Biochemist: The target is the flagellar biosynthesis protein FlgN from Clostridia: MDNANNSMNELLSLIDKKSQLFSLIMDITLEQKKDIDENQAKNIEELVNRKQETIDEVDEIDRVFFEELNLLKKQLNVNELEEVDFTKYPILRILKLRVEKIIESAGEIMEIEKYNKEKLTSIMNELKNQMKQISVGKKSIKAYEAPVIYNDGIYIDKKK

The starting minibinder is: DEEKEKEKEIAEKLKIIAEIILERAIIPYKIIKSVLGEDDEEAQDAKEDLEEAKEEYEEIKEEFKEILEE

Predicted complex (target, then binder):
Amino acid sequence: MDNANNSMNELLSLIDKKSQLFSLIMDITLEQKKDIDENQAKNIEELVNRKQETIDEVDEIDRVFFEELNLLKKQLNVNELEEVDFTKYPILRILKLRVEKIIESAGEIMEIEKYNKEKLTSIMNELKNQMKQISVGKKSIKAYEAPVIYNDGIYIDKKK
Amino acid sequence: DEEKEKEKEIAEKLKIIAEIILERAIIPYKIIKSVLGEDDEEAQDAKEDLEEAKEEYEEIKEEFKEILEE
């Protein structure tokens, strides 16, 4: 049982490290949101690199966590940890709570990512319109490019 | 020429935005995979979004290749 307790402590340490990495991902994601909201491309490459490095660390922690989890399951002779009596191993209750906090943090990050996706898509569509404007010789492009103009002139068809 | 410089500026902005979208699409996939597992339906949906973002980025690079390289 000393090996099982050592494995449980190792799993908890990995989850605490993962929680710290998710906090960093949140900070970077919020900084990206600020840049997007201000129409600034400052530090874009730095933020991308930092976020990718953080994700790579999460991937490594997940790999080690899965290996250690499988060892623990063998030591306890279970297929899943939920088969274990948590009154005998209270550290597993703590582990479960910490995992639940990580899932909650992931949800928060995903909401901001959804917002950022919508804003970036809008900016990209505007830039594509500007490029088409140059190709058409600077005519008003709302009437030329947009099959989407439907409510207040959404479908404007100017044949030339 | 001034119009050619404007085209290059817009093409560079498009490339940057597509890079950001591609990098962003990695995050939902990795996060969902990390907490729910690879076989989860949301993880597979996010993987498809990631592949779509990769295609968008490559299309922009190819479409504006000559402008971006000068």
């Amino acid at each position: 049982m000393d090996n099982a307790n050592n494995s449980m402590n190792e799993l908890l340490s990995l989850i605490d490290k993962k929680s710290q990495l998710f906090s960093l991902i949140m900070d970077i994601t919020l900084e990206q949101k600020k840049d997007i909201d201000e129409n600034q491309a400052k530090n874009i490459e730095e933020l991308v690199n930092r976020k990718q490095e953080t994700i790579d660390e999460v991937d490594e922690i997940d790999r080690v966590f899965f290996e250690e989890l499988n060892l623990l399951k063998k030591q306890l002779n279970v297929n899943e940890l939920e088969e274990v009596d948590f009154t005998k191993y209270p550290i597993l209750r703590i582990l479960k709570l910490r995992v639940e906090k990580i899932i909650e943090s992931a949800g928060e990050i995903m909401e901001i990512e959804k917002y950022n996706k919508e804003k970036l898509t809008s900016i990209m569509n505007e830039l594509k319109n500007q490029m088409k404007q140059i190709s058409v010789g600077k005519k008003s492009i709302k009437a030329y490019e947009a099959p989407v103009i439907y409510n207040d002139g959404i479908y404007i068809d100017k044949k030339k | 020429d001034e119009e050619k410089e404007k085209e290059k500026e817009i093409a560079e902005k498009l490339k940057i935005i597509a890079e950001i979208i591609l990098e962003r699409a990695i995050i939902p996939y990795k996060i969902i995979k990390s907490v729910l597992g690879e076989d989860d339906e949301e993880a597979q949906d996010a993987k498809e979004d990631l592949e779509e973002a990769k295609e968008e980025y490559e299309e922009i690079k190819e479409e504006f290749k000559e402008i971006l390289e000068e």

Structural biologist: All the structures and binding outcomes here are predictions from modelled complexes, not measurements.

Biochemist: In the binder's first helix, Lys6 touches target Ile134, and Ile31 sits against target Phe22, Ala106, Ile109 and Met110. Does K6F+I31F improve predicted affinity?

Structural biologist: No, predicted affinity drops, and the variant has no reliable pose. Phenylalanine might crowd the site around Ile31, but either change could be responsible.

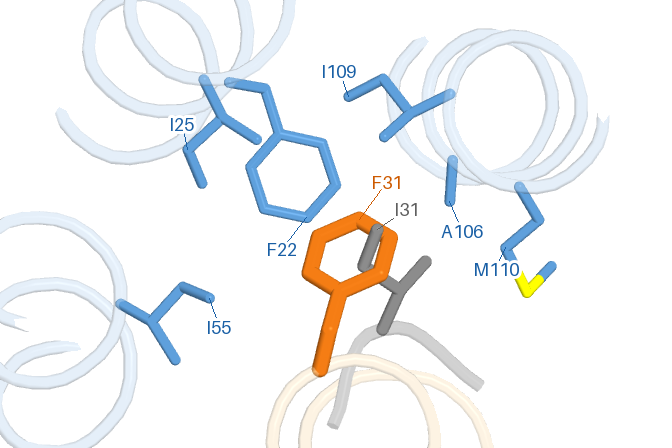
I31F near target Phe22, Ala106, Ile109 and Met110, with the old side chain gray, the new one orange and target residues blue. The close-ups each come from a single predicted structure, whose polar contacts are dashed; the description keeps to bonds found in a majority of the models.

Biochemist: Binder Ile20 touches target Ile44. On the second helix, Glu56 meets target Met124 and forms a salt bridge with Lys128. Is it correct that I20V+E56R outperforms the starting design?

Structural biologist: Incorrect; it is predicted to underperform. Val20 reaches target Ile44, Val48 and Leu120, while Arg56 keeps Met124 but loses the bridge. A positive charge near Lys128 may be unwelcome, though the changes aren't separated.

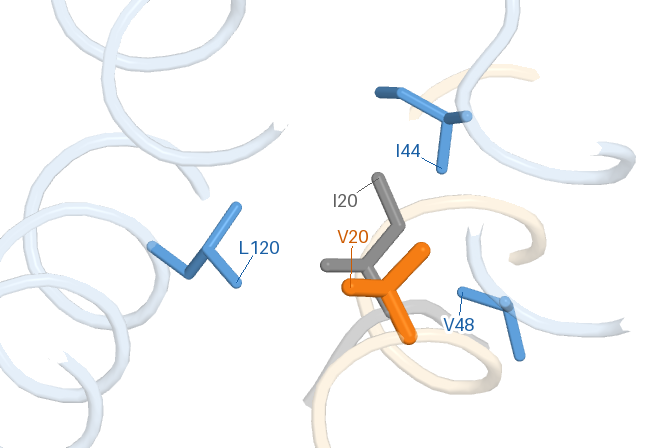
I20V with target Ile44, Val48 and Leu120.

Biochemist: Binder Ser34 hydrogen-bonds to target Lys18 and Asp62, and binder Phe64 rests on target Met131. Characterise the effect of S34Q+F64Q.

Structural biologist: Strongly unfavourable: predicted binding suffers, and no trustworthy pose emerges. Glutamine may be too long for serine's bonds, too polar to replace phenylalanine, or both.

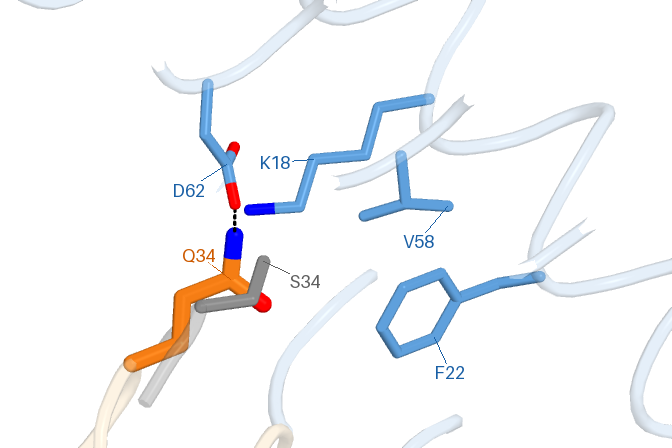
S34Q with target Lys18, Phe22, Val58 and Asp62.

Biochemist: Asp49, on the binder's second helix, only grazes target Lys117. Verdict on D49T?

Structural biologist: Neutral in the prediction. Threonine grazes the same lysine, so little seems to be at stake.

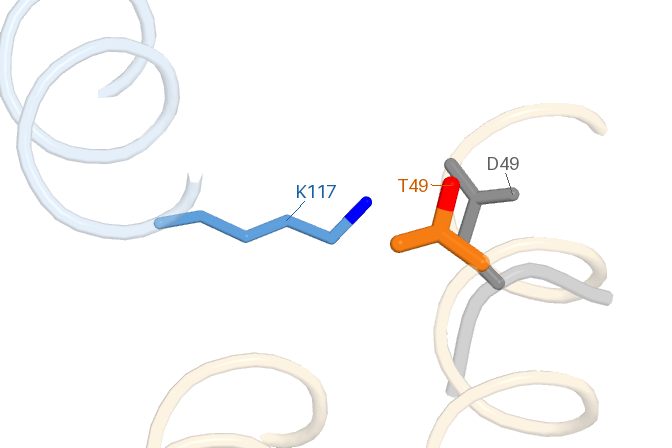
D49T beside target Lys117.

Biochemist: Binder Arg24 pairs with target Glu113 and touches Asn116, while binder Glu56 has its contacts with Met124 and Lys128. Is R24K+E56I a poorer binder than the starting design?

Structural biologist: No, it is predicted to be far better, and becomes the working design. Lys24 keeps the Glu113 bridge, hydrogen-bonds to target Gln32 and touches Lys117 and Leu120, though it nears the like-charged Lys51. Ile56 gives up the Lys128 bridge and stays against Met124, plausibly a better match for that nonpolar side chain. Neither change can take sole credit.

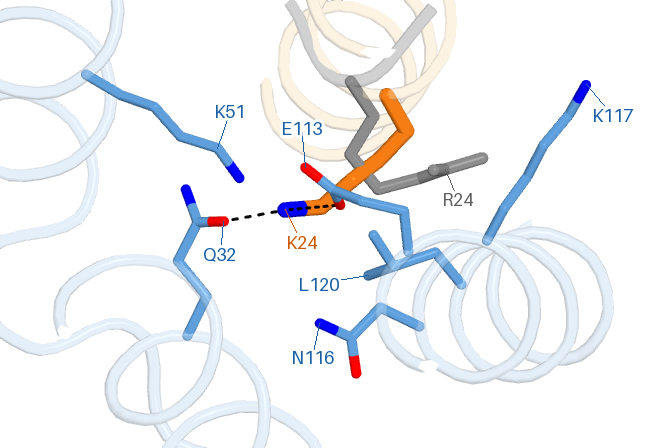
R24K among target Gln32, Lys51, Glu113, Lys117 and Leu120.

Biochemist: Binder Glu3 brushes target Lys138. Binder Glu23 touches target Val48 and bridges to Lys51, with the like-charged Glu113 nearby. Does E3W+E23L raise predicted affinity?

Structural biologist: No, it falls. Trp3 lies against Lys138 and Leu23 keeps Val48, but the Lys51 bridge goes, as do the bond from binder Lys24 to target Gln32 and the bridge from binder Lys30 to target Asp56. Those polar losses may explain it, without singling out either change.

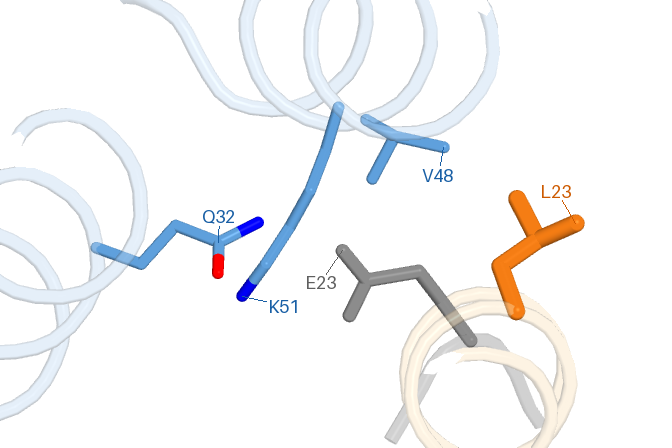
E23L with target Gln32, Val48 and Lys51.

Biochemist: Binder Ile17 lies against target Leu120, Ile123 and Met124. Would I17L outperform the working design?

Structural biologist: No, predicted performance is on par. Leucine loses Leu120 but keeps the other two, suggesting this nonpolar patch accepts either shape. Ile17 stays.

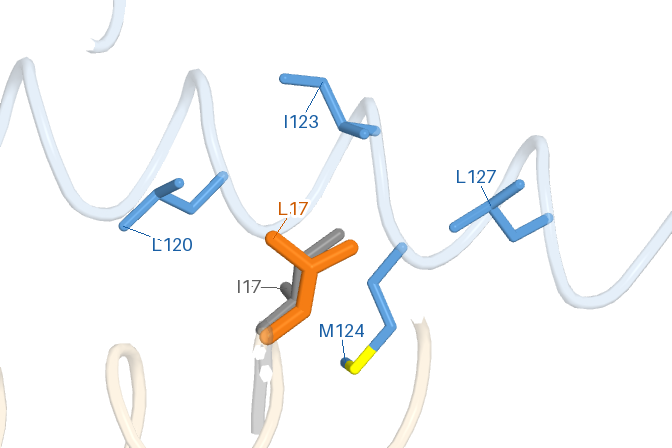
I17L with target Leu120, Ile123, Met124 and Leu127.

Biochemist: Binder Leu14 touches target Met124 and Leu127, and binder Val35 touches target Phe22 and Ala106. How would you characterise L14V+V35P?

Structural biologist: Very unfavourable for predicted binding. Val14 keeps those partners and adds Lys128, but Pro35 lands elsewhere, against target Ile15, Phe65 and Val99. Proline lacks the backbone hydrogen that helices rely on and may distort this end, although Val14 could contribute.

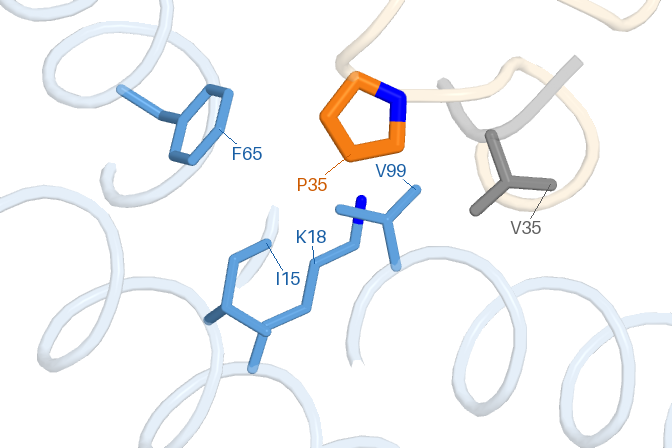
V35P with target Ile15, Lys18, Phe65 and Val99, the old binder overlaid on the new pose.

Biochemist: Back to binder Ser34, hydrogen-bonded to target Lys18 and Asp62. Your verdict on S34D?

Structural biologist: Highly detrimental, by prediction. Aspartate forms a salt bridge with Lys18 but puts negative charge beside Asp62, and binder Val35 loses target Phe22. A small, neutral hydroxyl can serve both charged partners, which probably makes serine hard to replace.

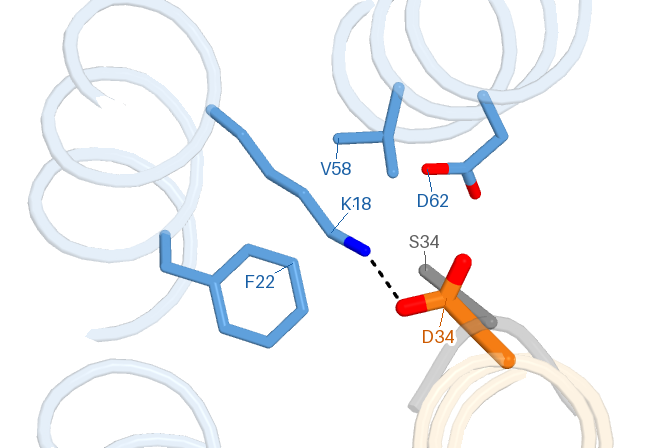
S34D with target Lys18, Phe22, Val58 and Asp62.

Biochemist: Binder Leu14 sits against target Met124 and Leu127. Is L14W a poorer binder than the working design?

Structural biologist: No, an equivalent one in the models, so leucine stays. Tryptophan also reaches target Lys128 and Met131, while binder Ile67 replaces Phe64 against Met131. The extra bulk seems to redistribute contacts without net benefit.

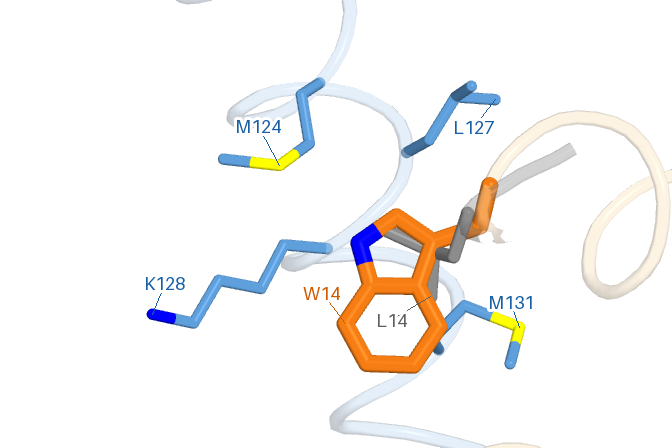
L14W with target Met124, Leu127, Lys128 and Met131.

Biochemist: Binder Asp49 has no consistent target contact in the working design. Does D49W improve affinity?

Structural biologist: No, predicted affinity drops. Tryptophan does lie against target Lys117, so the contacts don't explain the loss. Since threonine was tolerated, a large ring may simply be ill suited to this edge.

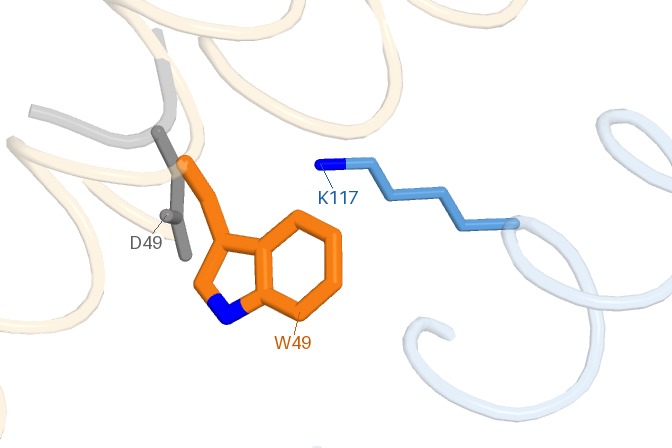
D49W beside target Lys117.

Biochemist: Binder Lys6 touches target Ile134. Is it correct that K6F alone outperforms the working design?

Structural biologist: Incorrect; it is predicted to be on par, and isn't kept. Phenylalanine touches the same isoleucine. That points to I31F as the trouble in the first variant, although the background has since changed.

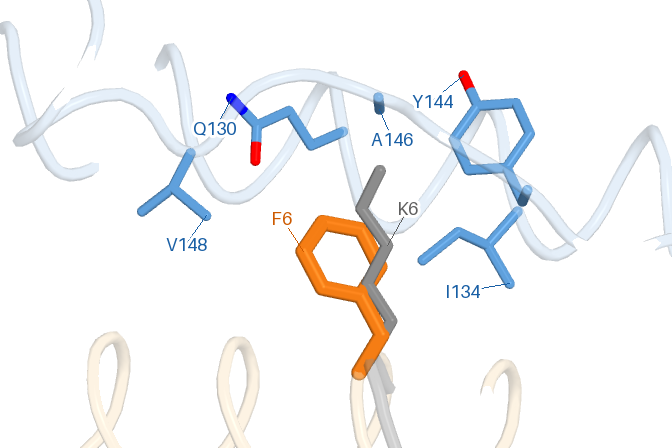
K6F with target Gln130, Ile134 and Tyr144.

Biochemist: Binder Lys30 lies against target Ile55 and forms salt bridges with target Asp56 and Asp59. Characterise the effect of K30R.

Structural biologist: Favourable: predicted binding improves, and Arg30 joins the working design. Its partners are unchanged, so the contacts alone don't account for the gain. Arginine's broad, flat charged group may span the aspartates better.

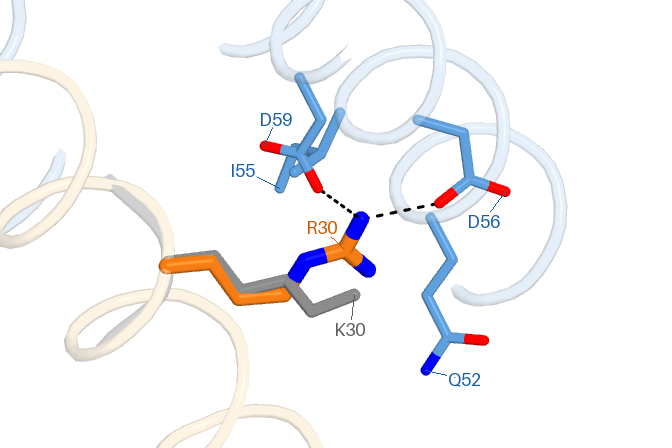
K30R with target Gln52, Ile55, Asp56 and Asp59.

Biochemist: Binder Val35 rests against target Phe22 and Ala106. Verdict on V35A?

Structural biologist: Predicted to be severely detrimental. Alanine only skims Phe22, Ile103 and Ala106, and farther away binder Glu23 loses its bridge to target Lys51. Valine's branches probably fill a nonpolar space that a methyl group cannot.

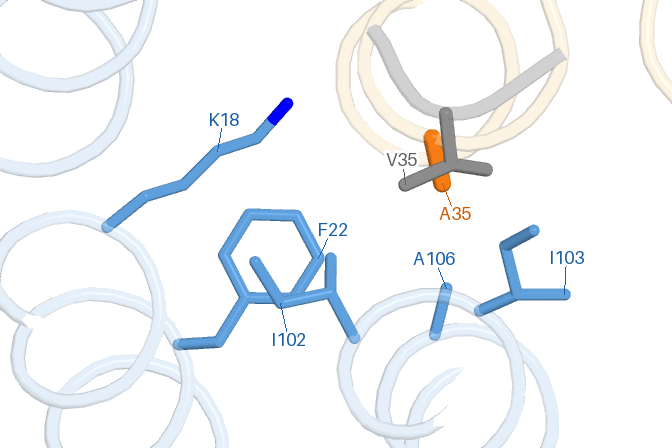
V35A with target Phe22, Ile102, Ile103 and Ala106.

Biochemist: Binder Ile31 now contacts target Phe22, Ala106 and Met110. Is I31W a poorer binder than the working design?

Structural biologist: Yes, far poorer in the prediction. Tryptophan adds target Ile25 and Ile109 but loses Met110. Binder Ser34 also loses its backbone bond to target Lys18, and Val35 leaves Phe22. The ring seems to displace its neighbours, consistent with the earlier suspicion about phenylalanine here.

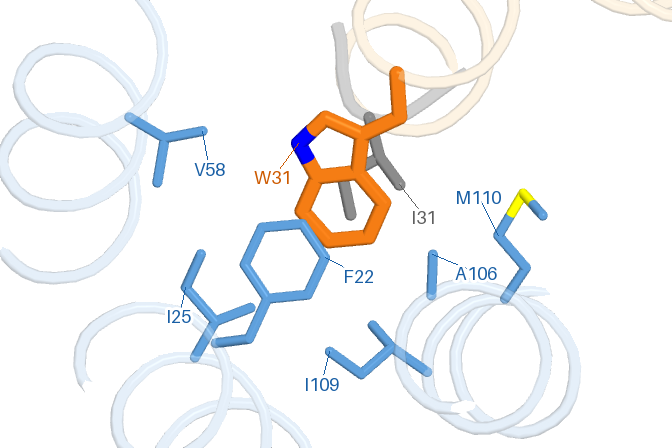
I31W with target Phe22, Ile25, Ala106, Ile109 and Met110.

Biochemist: Binder Lys24 bonds to target Gln32, bridges to Glu113 and touches Asn116, Lys117 and Leu120, with Lys51 close by. Does K24Q improve affinity?

Structural biologist: Yes, predicted affinity improves, and Gln24 is carried forward. It keeps the Gln32 hydrogen bond and touches Val48, giving up the other contacts. Elsewhere, binder Arg30 gains a bond to target Gln52 and binder Asp49 a bridge to target Lys117, while binder Glu23 loses Lys51. Removing positive charge near Lys51 may be worth more than the Glu113 bridge.

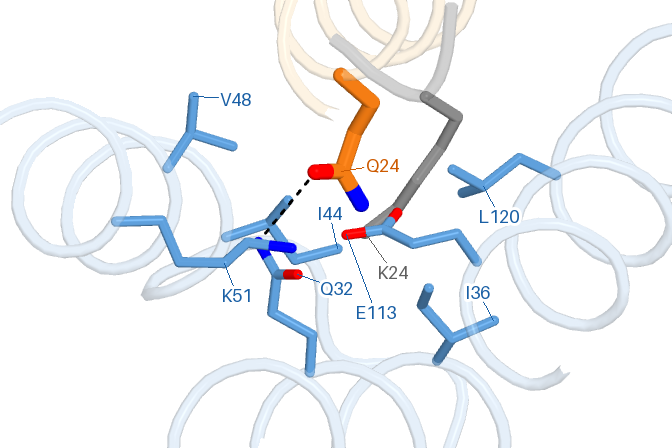
K24Q with target Gln32, Val48, Lys51 and Glu113.

Biochemist: Binder Lys13 touches target Leu127. Is it fair to say K13R outperforms the working design?

Structural biologist: No, the prediction is level, so lysine stays. Arginine touches the same leucine, presumably through the hydrocarbon stem both residues share.

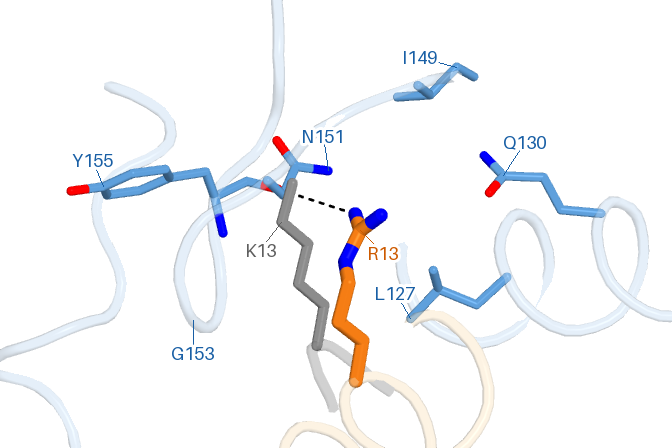
K13R with target Leu127 and Gln130.

Biochemist: Binder Lys6 now makes no lasting target contact. What is the effect of K6R?

Structural biologist: Neutral: predicted binding is essentially unaltered, and the change isn't kept. Arginine reaches target Ile134, but as with phenylalanine, that contact seems to matter little.

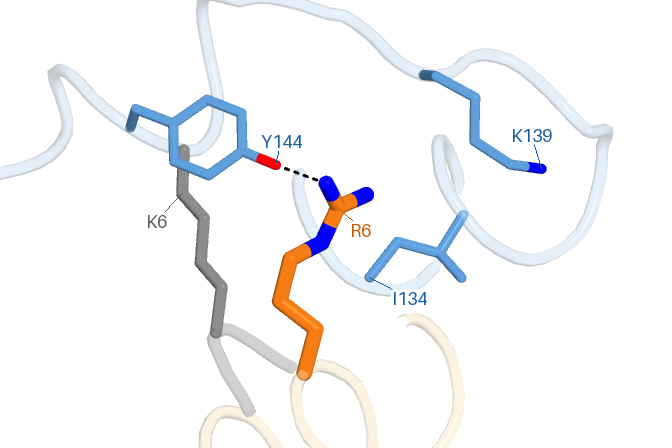
K6R with target Ile134, Lys139 and Tyr144.

Biochemist: Which design comes out best overall?

Structural biologist: The one carrying R24Q+K30R+E56I relative to the start. It is predicted to bind far better, with a confidently modelled interface. Its sequence is: DEEKEKEKEIAEKLKIIAEIILEQAIIPYRIIKSVLGEDDEEAQDAKEDLEEAKEIYEEIKEEFKEILEE

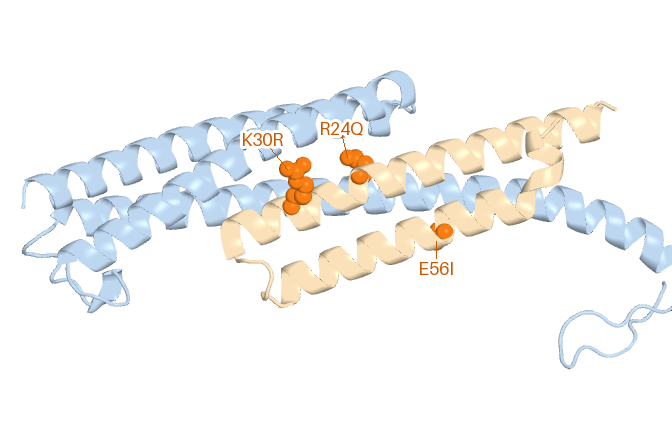
The final complex, with the target pale blue, the binder pale orange and side chains that differ from the start as orange spheres.

Biochemist: What does this target want from a binder?

Structural biologist: The predictions favour a long helix with a nonpolar face. Binder Ile10, Leu14, Ile17 and Ile21 cover the target stretch from Leu120 to Met131, supported by Ile56 and Phe64 on the second helix. Positions 14 and 17 tolerate some nonpolar alternatives, and positions 6 and 13 seem forgiving.

The far end of the first helix is more exacting. The models favour medium-sized, branched side chains, Ile31 and Val35, against target Phe22 and Ala106, with a small, neutral Ser34 between target Lys18 and Asp62. In the middle, they prefer arginine at 30, facing target Asp56 and Asp59, and uncharged glutamine at 24, bonded to target Gln32.

They argue against large rings at 31 or 49, negative charge at 34, and alanine or probably proline at 35. A new contact or salt bridge is no guarantee of better predicted binding when it crowds its neighbours or brings like charges together.